The target is the transcriptional regulatory protein RstA from Legionella, possibly just one domain of it.

Target sequence: MKARIEALLRRPNLVNNQNQFHFGNFSINFSTKSVQLFDEEISISTSDFEMLALLVKNHDRLLSRDSIMYALSGHEYDGVDRGIDLKISRLRKALNDNNKKPYRIKTIHKKGYIFVSAAWE

Starting nanobody, numbered sequentially along the chain: QVQLQESGGGLVQPGGSLRLSCAASGLTVSRNDVSWYRQAPGKERELVATTYAGGGVTQYADSVKGRFTISRDNAKNTVSLQMNSLKPEDTAVYYCNLRVVTISGSNDYWGQGTQVTVSS

Backbone model:
Amino acid sequence: MKARIEALLRRPNLVNNQNQFHFGNFSINFSTKSVQLFDEEISISTSDFEMLALLVKNHDRLLSRDSIMYALSGHEYDGVDRGIDLKISRLRKALNDNNKKPYRIKTIHKKGYIFVSAAWE
Amino acid sequence: QVQLQESGGGLVQPGGSLRLSCAASGLTVSRNDVSWYRQAPGKERELVATTYAGGGVTQYADSVKGRFTISRDNAKNTVSLQMNSLKPEDTAVYYCNLRVVTISGSNDYWGQGTQVTVSS
């Protein structure tokens, strides 16, 4: 039953799937632009999805605000190069990483942001 | 084509200084993250220092903090590593890494390395 369906799916790889990443109860599909947390689909804008995809593809590595800005510049959807902190705030709300001590998307004071792959249980 | 060329390695006595340089072509250092890694014989390659895109943020390995300084010269499209108070433990091949961070992912580019030897 399940084994045949799972054989048709590519083997889930938590790190190196070109179209998908999975970390605990978090998953993201870059082709469908979909995000799930605890098997529930999370609705976010295309612009916020692109920010999240950038963070996830560089999980556990600091991205400075300037690195994020340069990576997102040239985007047709977002003509505003400022607003990184606002996008992070919206993502934290959508991903239940809200506020007093965000630990899934961490702020490194005066340096930037980091997506913590181990924080999604 | 992206190419990185390291220079400035050599033999130096303990306590001495060296300045490594990484010249980039094909991509600009100002818009990308540039790092120095090192690999000693029998050890894995380890991160030494990073200057992030824009140049306002840097990071250092604890073992080199206070002794090494990473800097960039955007006009020459180079990144340098000033290494002071060198110790025998700093002996390694030093590699320049340029990481391009994009919405489609990230790519790493490596130079061929330059040898630093700290010995009396």
């Amino acid at each position: 039953m399940k084994a045949r369906i799972e054989a048709l799916l590519r083997r889930p790889n938590l790190v190196n799937n070109q179209n998908q990443f999975h970390f605990g109860n978090f998953s993201i599909n870059f082709s469908t632009k979909s995000v799930q947390l605890f098997d529930e689909e999370i609705s976010i804008s295309t612009s916020d999805f692109e920010m999240l995809a950038l963070l996830v593809k560089n999980h556990d590595r600091l991205l400075s605000r300037d690195s994020i800005m340069y990576a997102l510049s040239g985007h047709e959807y977002d003509g505003v190069d400022r607003g990184i902190d606002l996008k992070i705030s919206r993502l934290r709300k959508a991903l239940n990483d809200n506020n007093k001590k965000p630990y899934r998307i961490k702020t490194i004071h005066k340096k930037g942001y980091i997506f913590v792959s181990a924080a999604w249980e | 084509q992206v190419q990185l060329q390291e220079s400035g390695g050599g033999l130096v006595q303990p306590g001495g200084s060296l300045r490594l340089s990484c010249a980039a072509s094909g991509l600009t250092v100002s818009r990308n993250d540039v790092s120095w890694y090192r690999q000693a014989p029998g050890k894995e390659r380890e991160l030494v220092a990073t200057t992030y895109a824009g140049g306002g943020v840097t990071q250092y390995a604890d073992s080199v903090k206070g002794r090494f300084t990473i800097s960039r010269d955007n006009a020459k499209n180079t990144v340098s590593l000033q290494m002071n108070s060198l110790k025998p433990e700093d002996t390694a091949v030093y590699y320049c890494n340029l990481r391009v961070v994009t919405i489609s992912g990230s790519n790493d580019y490596w130079g061929q390395g330059t040898q630093v030897t700290v010995s009396s």

Every structure described here, and every gain, loss or tie, is a computational estimate rather than a measurement.

The first candidate carries I103L, in the nanobody's CDR3, and the mutation is predicted to be neutral. Ile103 rests against the target's Leu72, and its backbone makes a hydrogen bond to the target's Lys57. Leucine does both as well, and a bond appears between the backbone of binder Thr58 and target Lys111. The two side chains are equally large and similarly hydrophobic, so this spot seems indifferent to where the branch falls. The starting design remains our template, the best so far, on which each candidate is built and against which it is judged.

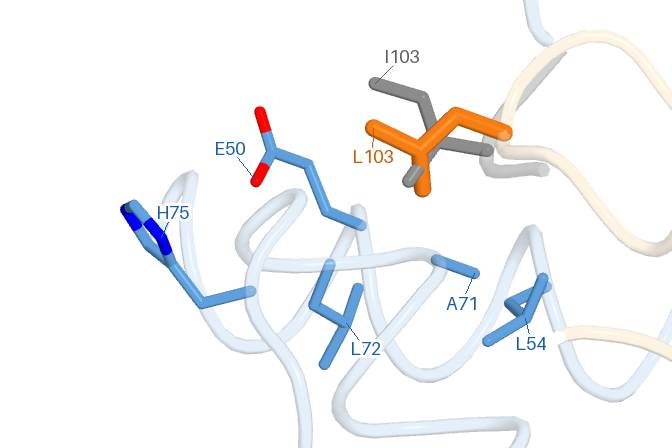
The I103L site, with the old side chain in gray, the new one in orange, and target residues including Leu54, Ala71 and Leu72 in blue. The close-ups each come from a single predicted structure, whose polar contacts are dashed; the text counts only contacts that most of the models share.

Next comes R31W, in CDR1, which ranks about level with the template. Arg31 lies against Tyr70 on a target helix. Tryptophan keeps that contact and reaches the target's His75 too, while the backbone of binder Val101 also bonds to His75. Either a long arginine or a flat ring can cover a tyrosine, but the added contacts bring no clear benefit, and we keep arginine.

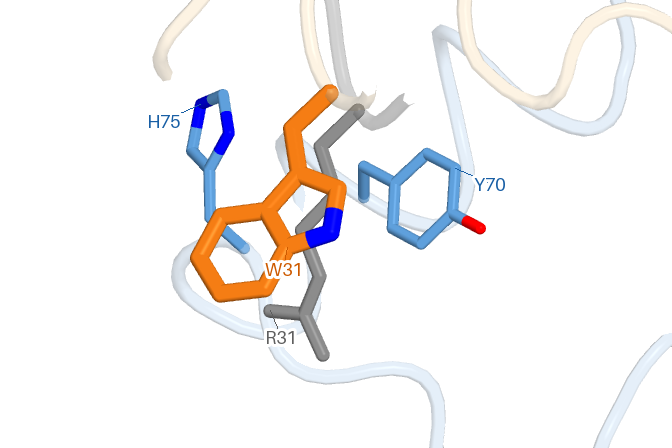
R31W beside the target's Tyr70 and His75.

With D33P, also in CDR1, the candidate is far less likely to bind, by the model. Asp33 makes a hydrogen bond to the target's Ser67. Proline has no polar group to offer that hydroxyl, and its ring constrains the backbone. Either could matter, but the model finds no reliable placement for this nanobody, so we cannot tell which. Asp33 stays.

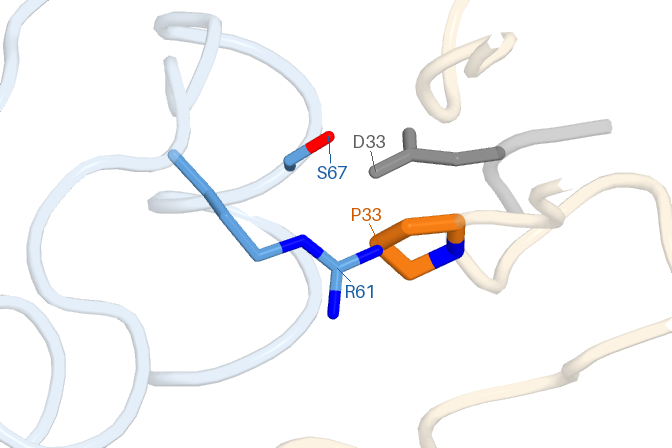
Position 33 in D33P, shown with target Arg61 and Ser67.

The mutation V101I, in CDR3, is predicted to be beneficial. Val101 sits against the target's Leu54 and Leu63, a hydrophobic patch. Isoleucine, larger by one carbon, keeps the Leu54 contact but no longer has the one with Leu63. It may fill the space more snugly, although the contacts themselves do not explain the gain. This candidate becomes the template.

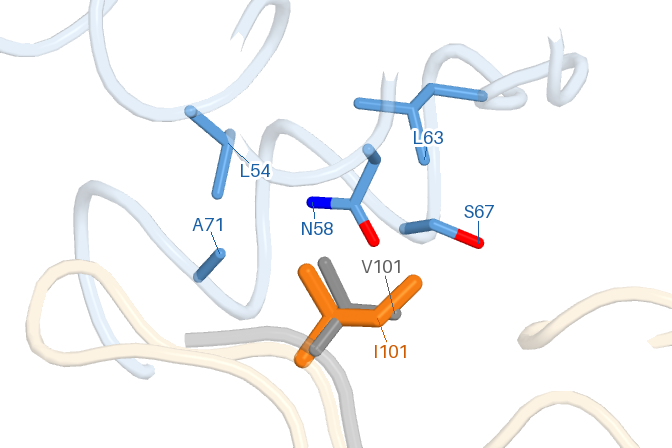
V101I among target residues Leu54, Asn58, Leu63, Ser67 and Ala71.

In CDR2, A53Y leaves the ranking essentially unchanged. Ala53 nestles against the target's Asp66, Ser67 and Tyr70. Tyrosine retains Asp66 and Tyr70, gives up Ser67, and bonds through its backbone to the target's Ser64. CDR3 adjusts as well: Arg99 bonds to the backbone of target Leu62, Asp108 forms a salt bridge with target Arg61, and Ile101 trades Leu54 for Leu63. There is evidently room for a ring, but the rearrangement yields no net gain, so alanine is retained.

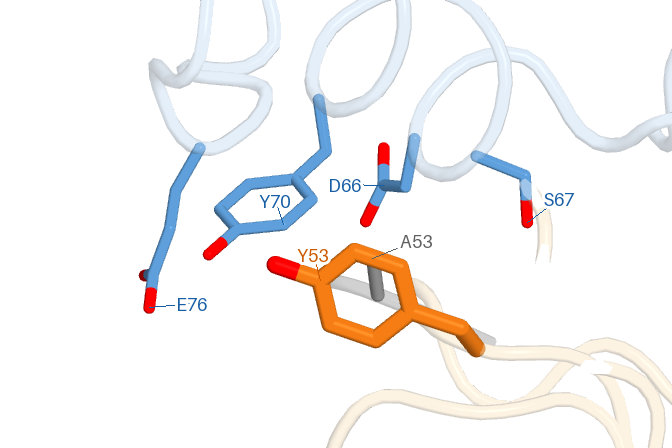
A53Y with the target's Asp66, Ser67, Tyr70 and Glu76.

Now take two mutations together, T58N in CDR2 and S106G in CDR3. The pair ranks far lower. In the template, the backbone of Thr58 bonds to the target's Lys111, and Ser106 bonds to the target's Asn58. Glycine removes the serine hydroxyl and makes a loop more flexible, while asparagine has different backbone preferences from threonine. The candidate has no dependable docked structure, and we cannot divide the blame between the mutations. Neither is kept.

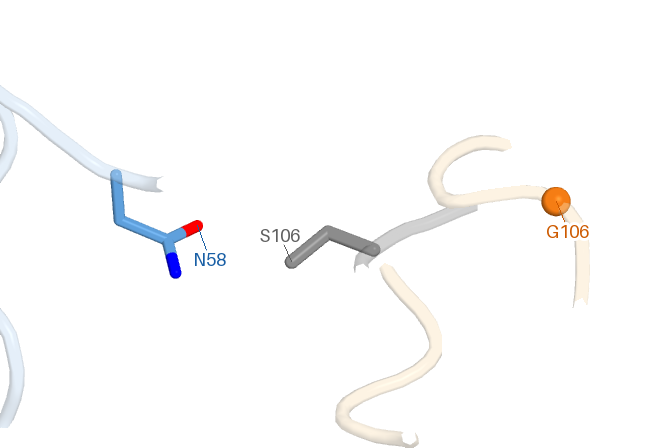
The S106G site near target Asn58, with the candidate laid onto the template's pose.

Returning to position 33, we find that D33H is predicted to be strongly deleterious. Again the aspartate that bonds to the target's Ser67 is gone, and again the model cannot settle on a complex. Histidine can form hydrogen bonds and lacks proline's backbone restriction, but it is bulkier than aspartate and has no negative charge. Taken together, the two replacements suggest that a small acidic side chain is what suits this site, and the template keeps it.

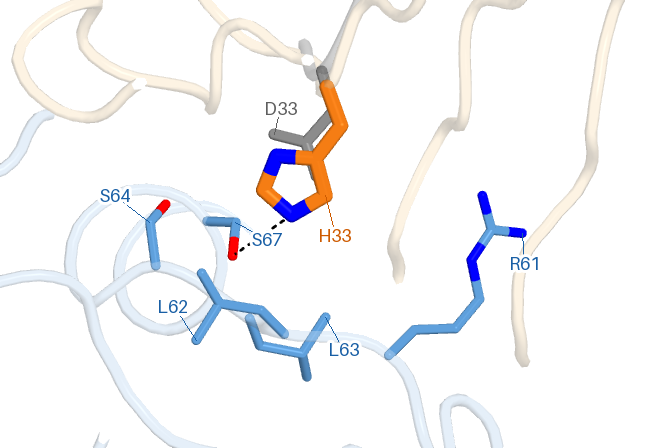
D33H next to the target's Arg61, Leu62, Leu63, Ser64 and Ser67.

The following candidate combines V57A in CDR2 with R99Y in CDR3, and it is inferior by the score. Val57 leans on the target's Lys111, whereas the shorter alanine only grazes Lys110 and Lys111. Arg99 bonds to the target's Asn58 and lies against Arg61, putting positive charges close together. Tyrosine preserves both contacts without that repulsion. Elsewhere, binder Asp33 gains a bond to Ser64, Tyr52 reaches Lys111, and Ile101 regains Leu63. The thinner packing at position 57 is a plausible cause of the drop, though this pair alone cannot establish it. The template is unchanged.

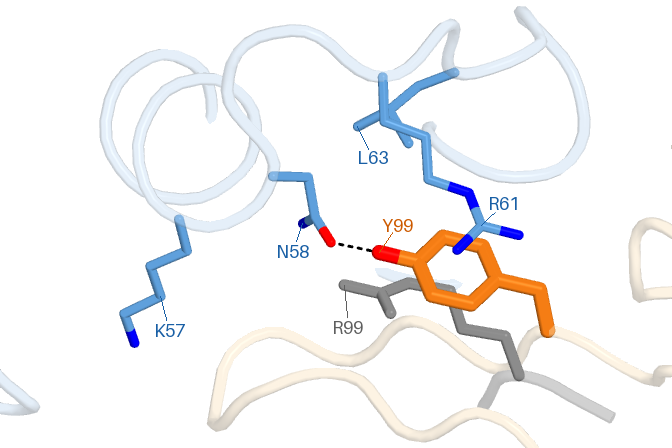
R99Y with target residues Lys57, Asn58, Arg61 and Leu63.

Here R99Y is paired instead with N107S, also in CDR3, and the candidate ranks higher. Tyr99 again bonds to the target's Asn58 and lies against Arg61, and binder Asp33 now forms a salt bridge with that same arginine. Position 107 makes no lasting contact as either asparagine or serine. A reasonable inference is that removing a positive charge beside Arg61 helps, and that V57A was the liability in the previous candidate, although neither mutation has been tested alone. Both R99Y and N107S enter the template.

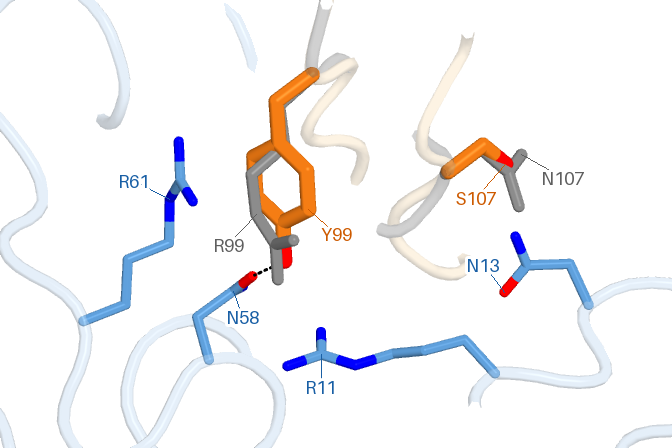
R99Y and N107S with target Arg11, Asn13, Asn58 and Arg61, the previous binder laid onto the new pose.

Back in CDR2, Y52N makes the nanobody much less likely to bind, by the model. The ring of Tyr52 covers Leu62 and Ser64 in a target loop. Asparagine makes a hydrogen bond to Ser64, but the packing against both residues is lost. A small amide apparently cannot stand in for a broad aromatic surface, even when it finds a polar partner. Tyrosine stays.

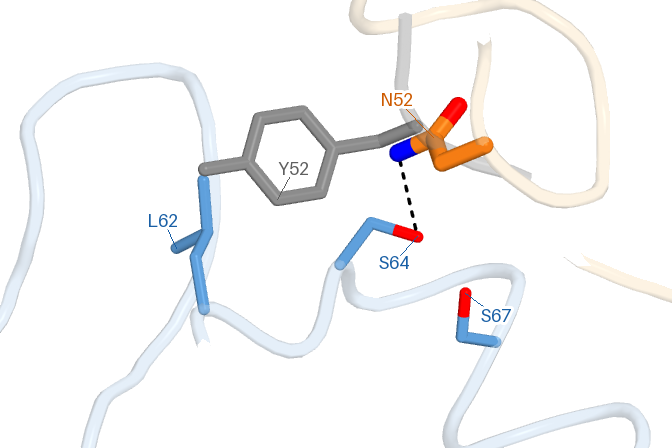
Y52N facing the target's Leu62, Ser64 and Ser67.

For G105D, in CDR3, the predicted effect is neutral. Gly105 only brushes the target's Lys57. You might expect an aspartate to pair with that lysine, but it makes no persistent contact with the target at all. It probably faces the solvent, and we leave the glycine in place.

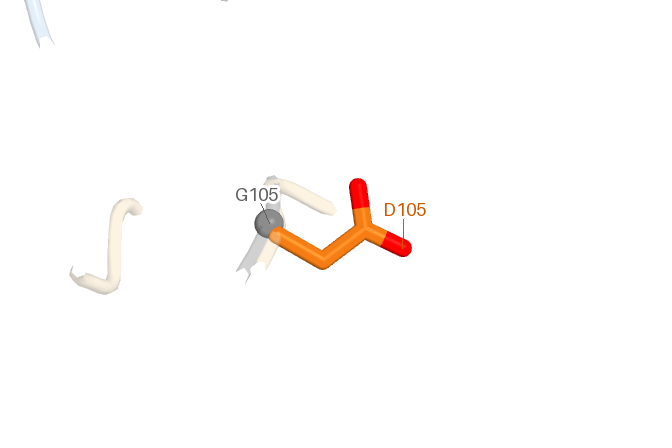
The G105D site, with no target residue close enough to be drawn.

The CDR1 mutation S30Y is neither superior nor inferior by the score. Ser30 is at the very limit of contact with the target's Tyr70, and the longer tyrosine reaches it with a hydrogen bond. A bond at the rim of an interface competes with water, which may be why this one adds so little. It is not carried forward.

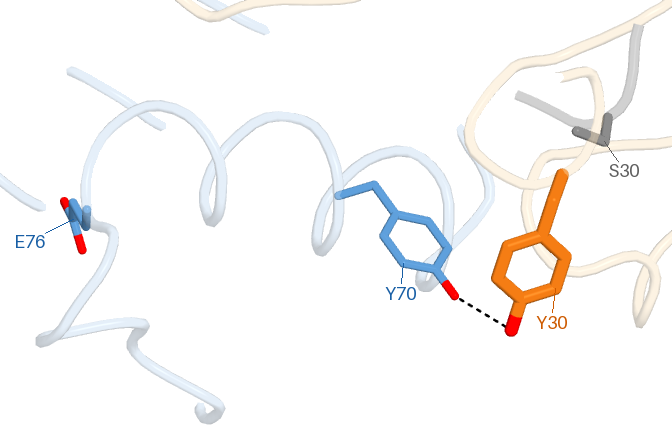
S30Y near target Tyr70 and Glu76.

We then combine Y52F with S107N, which restores the original residue at 107, and the candidate ranks about the same as the template. Phenylalanine covers the target's Leu62 and Ser64 just as tyrosine does, and position 107 still has no stable partner. Unless the two effects cancel, the ring is what counts at 52 and its hydroxyl is dispensable. By the same reasoning, the earlier paired gain probably owes more to Tyr99 than to Ser107. The template keeps Tyr52 and Ser107.

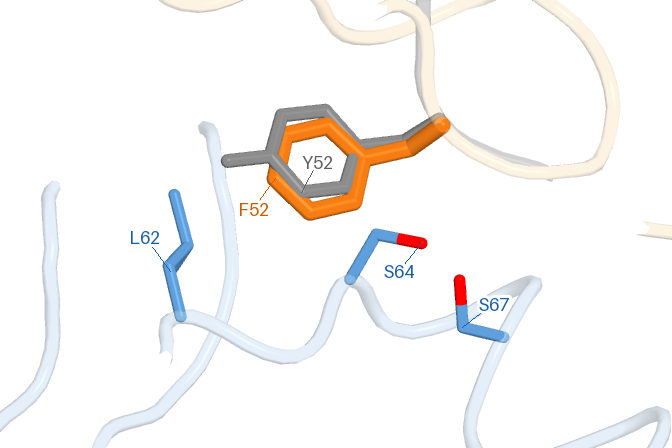
Y52F against the target's Leu62, Ser64 and Ser67.

With D108E, in CDR3, the nanobody is more likely to bind, by the model. Asp108 has no consistent contact with the target. Glu108 lies against the target's Val15 and makes hydrogen bonds with Asn13, including backbone to backbone. Its neighbors join in: binder Ser106 pairs its backbone with that of Val15, Ser107 touches Asn13, and Tyr99 adds a contact with Val15. Since the charge is unchanged, the likely explanation is that the longer side chain helps CDR3 settle alongside this loop near the target's N-terminus. This is the new template.

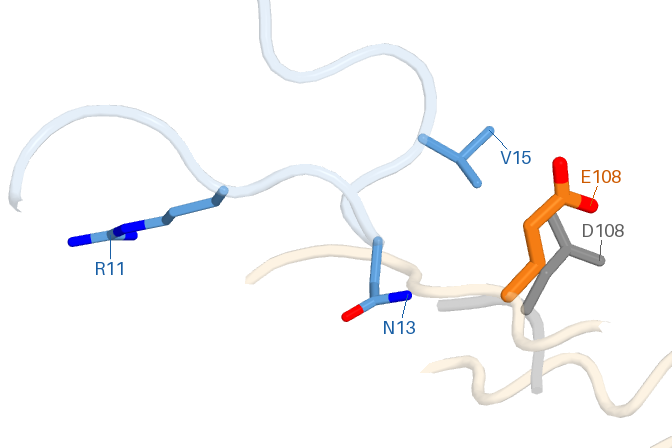
D108E with target residues Arg11, Asn13 and Val15.

At position 99, Y99E is predicted to be severely deleterious. Tyr99 now lies against the target's Val15 and Arg61 and bonds to its Asn58. Glutamate might seem a natural partner for Arg61, yet the model no longer places the nanobody with any confidence. Arginine and tyrosine both offer reach, a flat surface and a hydrogen bond donor, and glutamate may fail for want of these, despite its opposite charge. We keep tyrosine.

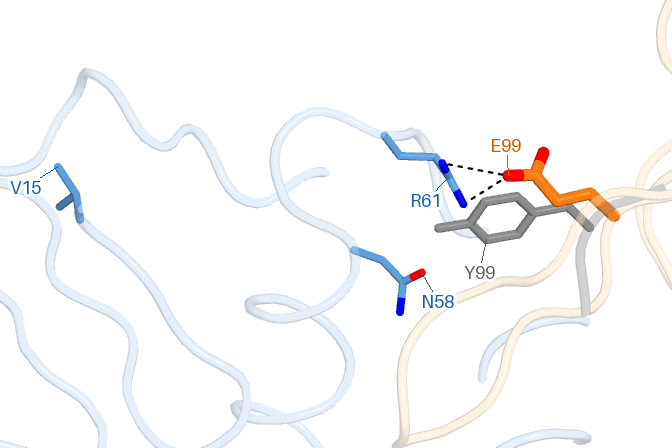
Y99E amid the target's Val15, Asn58 and Arg61.

The best design overall therefore carries R99Y, V101I, N107S and D108E, all in CDR3. It ranks far higher than the starting nanobody, and its interface is predicted with confidence.

Its sequence is: QVQLQESGGGLVQPGGSLRLSCAASGLTVSRNDVSWYRQAPGKERELVATTYAGGGVTQYADSVKGRFTISRDNAKNTVSLQMNSLKPEDTAVYYCNLYVITISGSSEYWGQGTQVTVSS

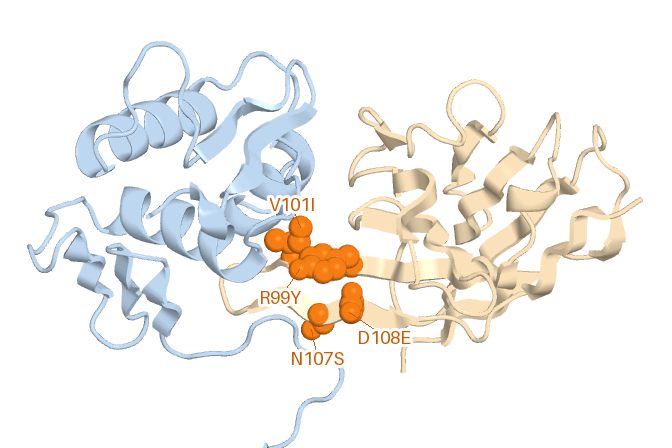
The whole final complex, with the target in pale blue, the binder in pale orange, and side chains that differ from the start as orange spheres.

So what does RstA want from a binder? The predictions favor a polar core with packing around it. Binder position 33 calls for aspartate, which engages the target's Ser67 and Arg61. Position 52 needs an aromatic ring, tyrosine or phenylalanine, over target Leu62 and Ser64. At 99, tyrosine does best, spanning target Val15, Asn58 and Arg61. The target's Leu54 and Leu72 suit branched hydrophobic residues, with isoleucine at 101 and isoleucine or leucine at 103. Glutamate at 108 is favored, apparently because it brings CDR3 against target Asn13 and Val15.

On less direct evidence, keep Val57 and Thr58 beside the target's Lys111, and Ser106 beside its Asn58 and Val15. Positions 30, 31, 53 and 105 tolerate the larger side chains tried but gain nothing clear from them. The predictions argue against proline or histidine at 33, a small polar residue at 52, glutamate at 99, and probably a positive charge next to the target's Arg61.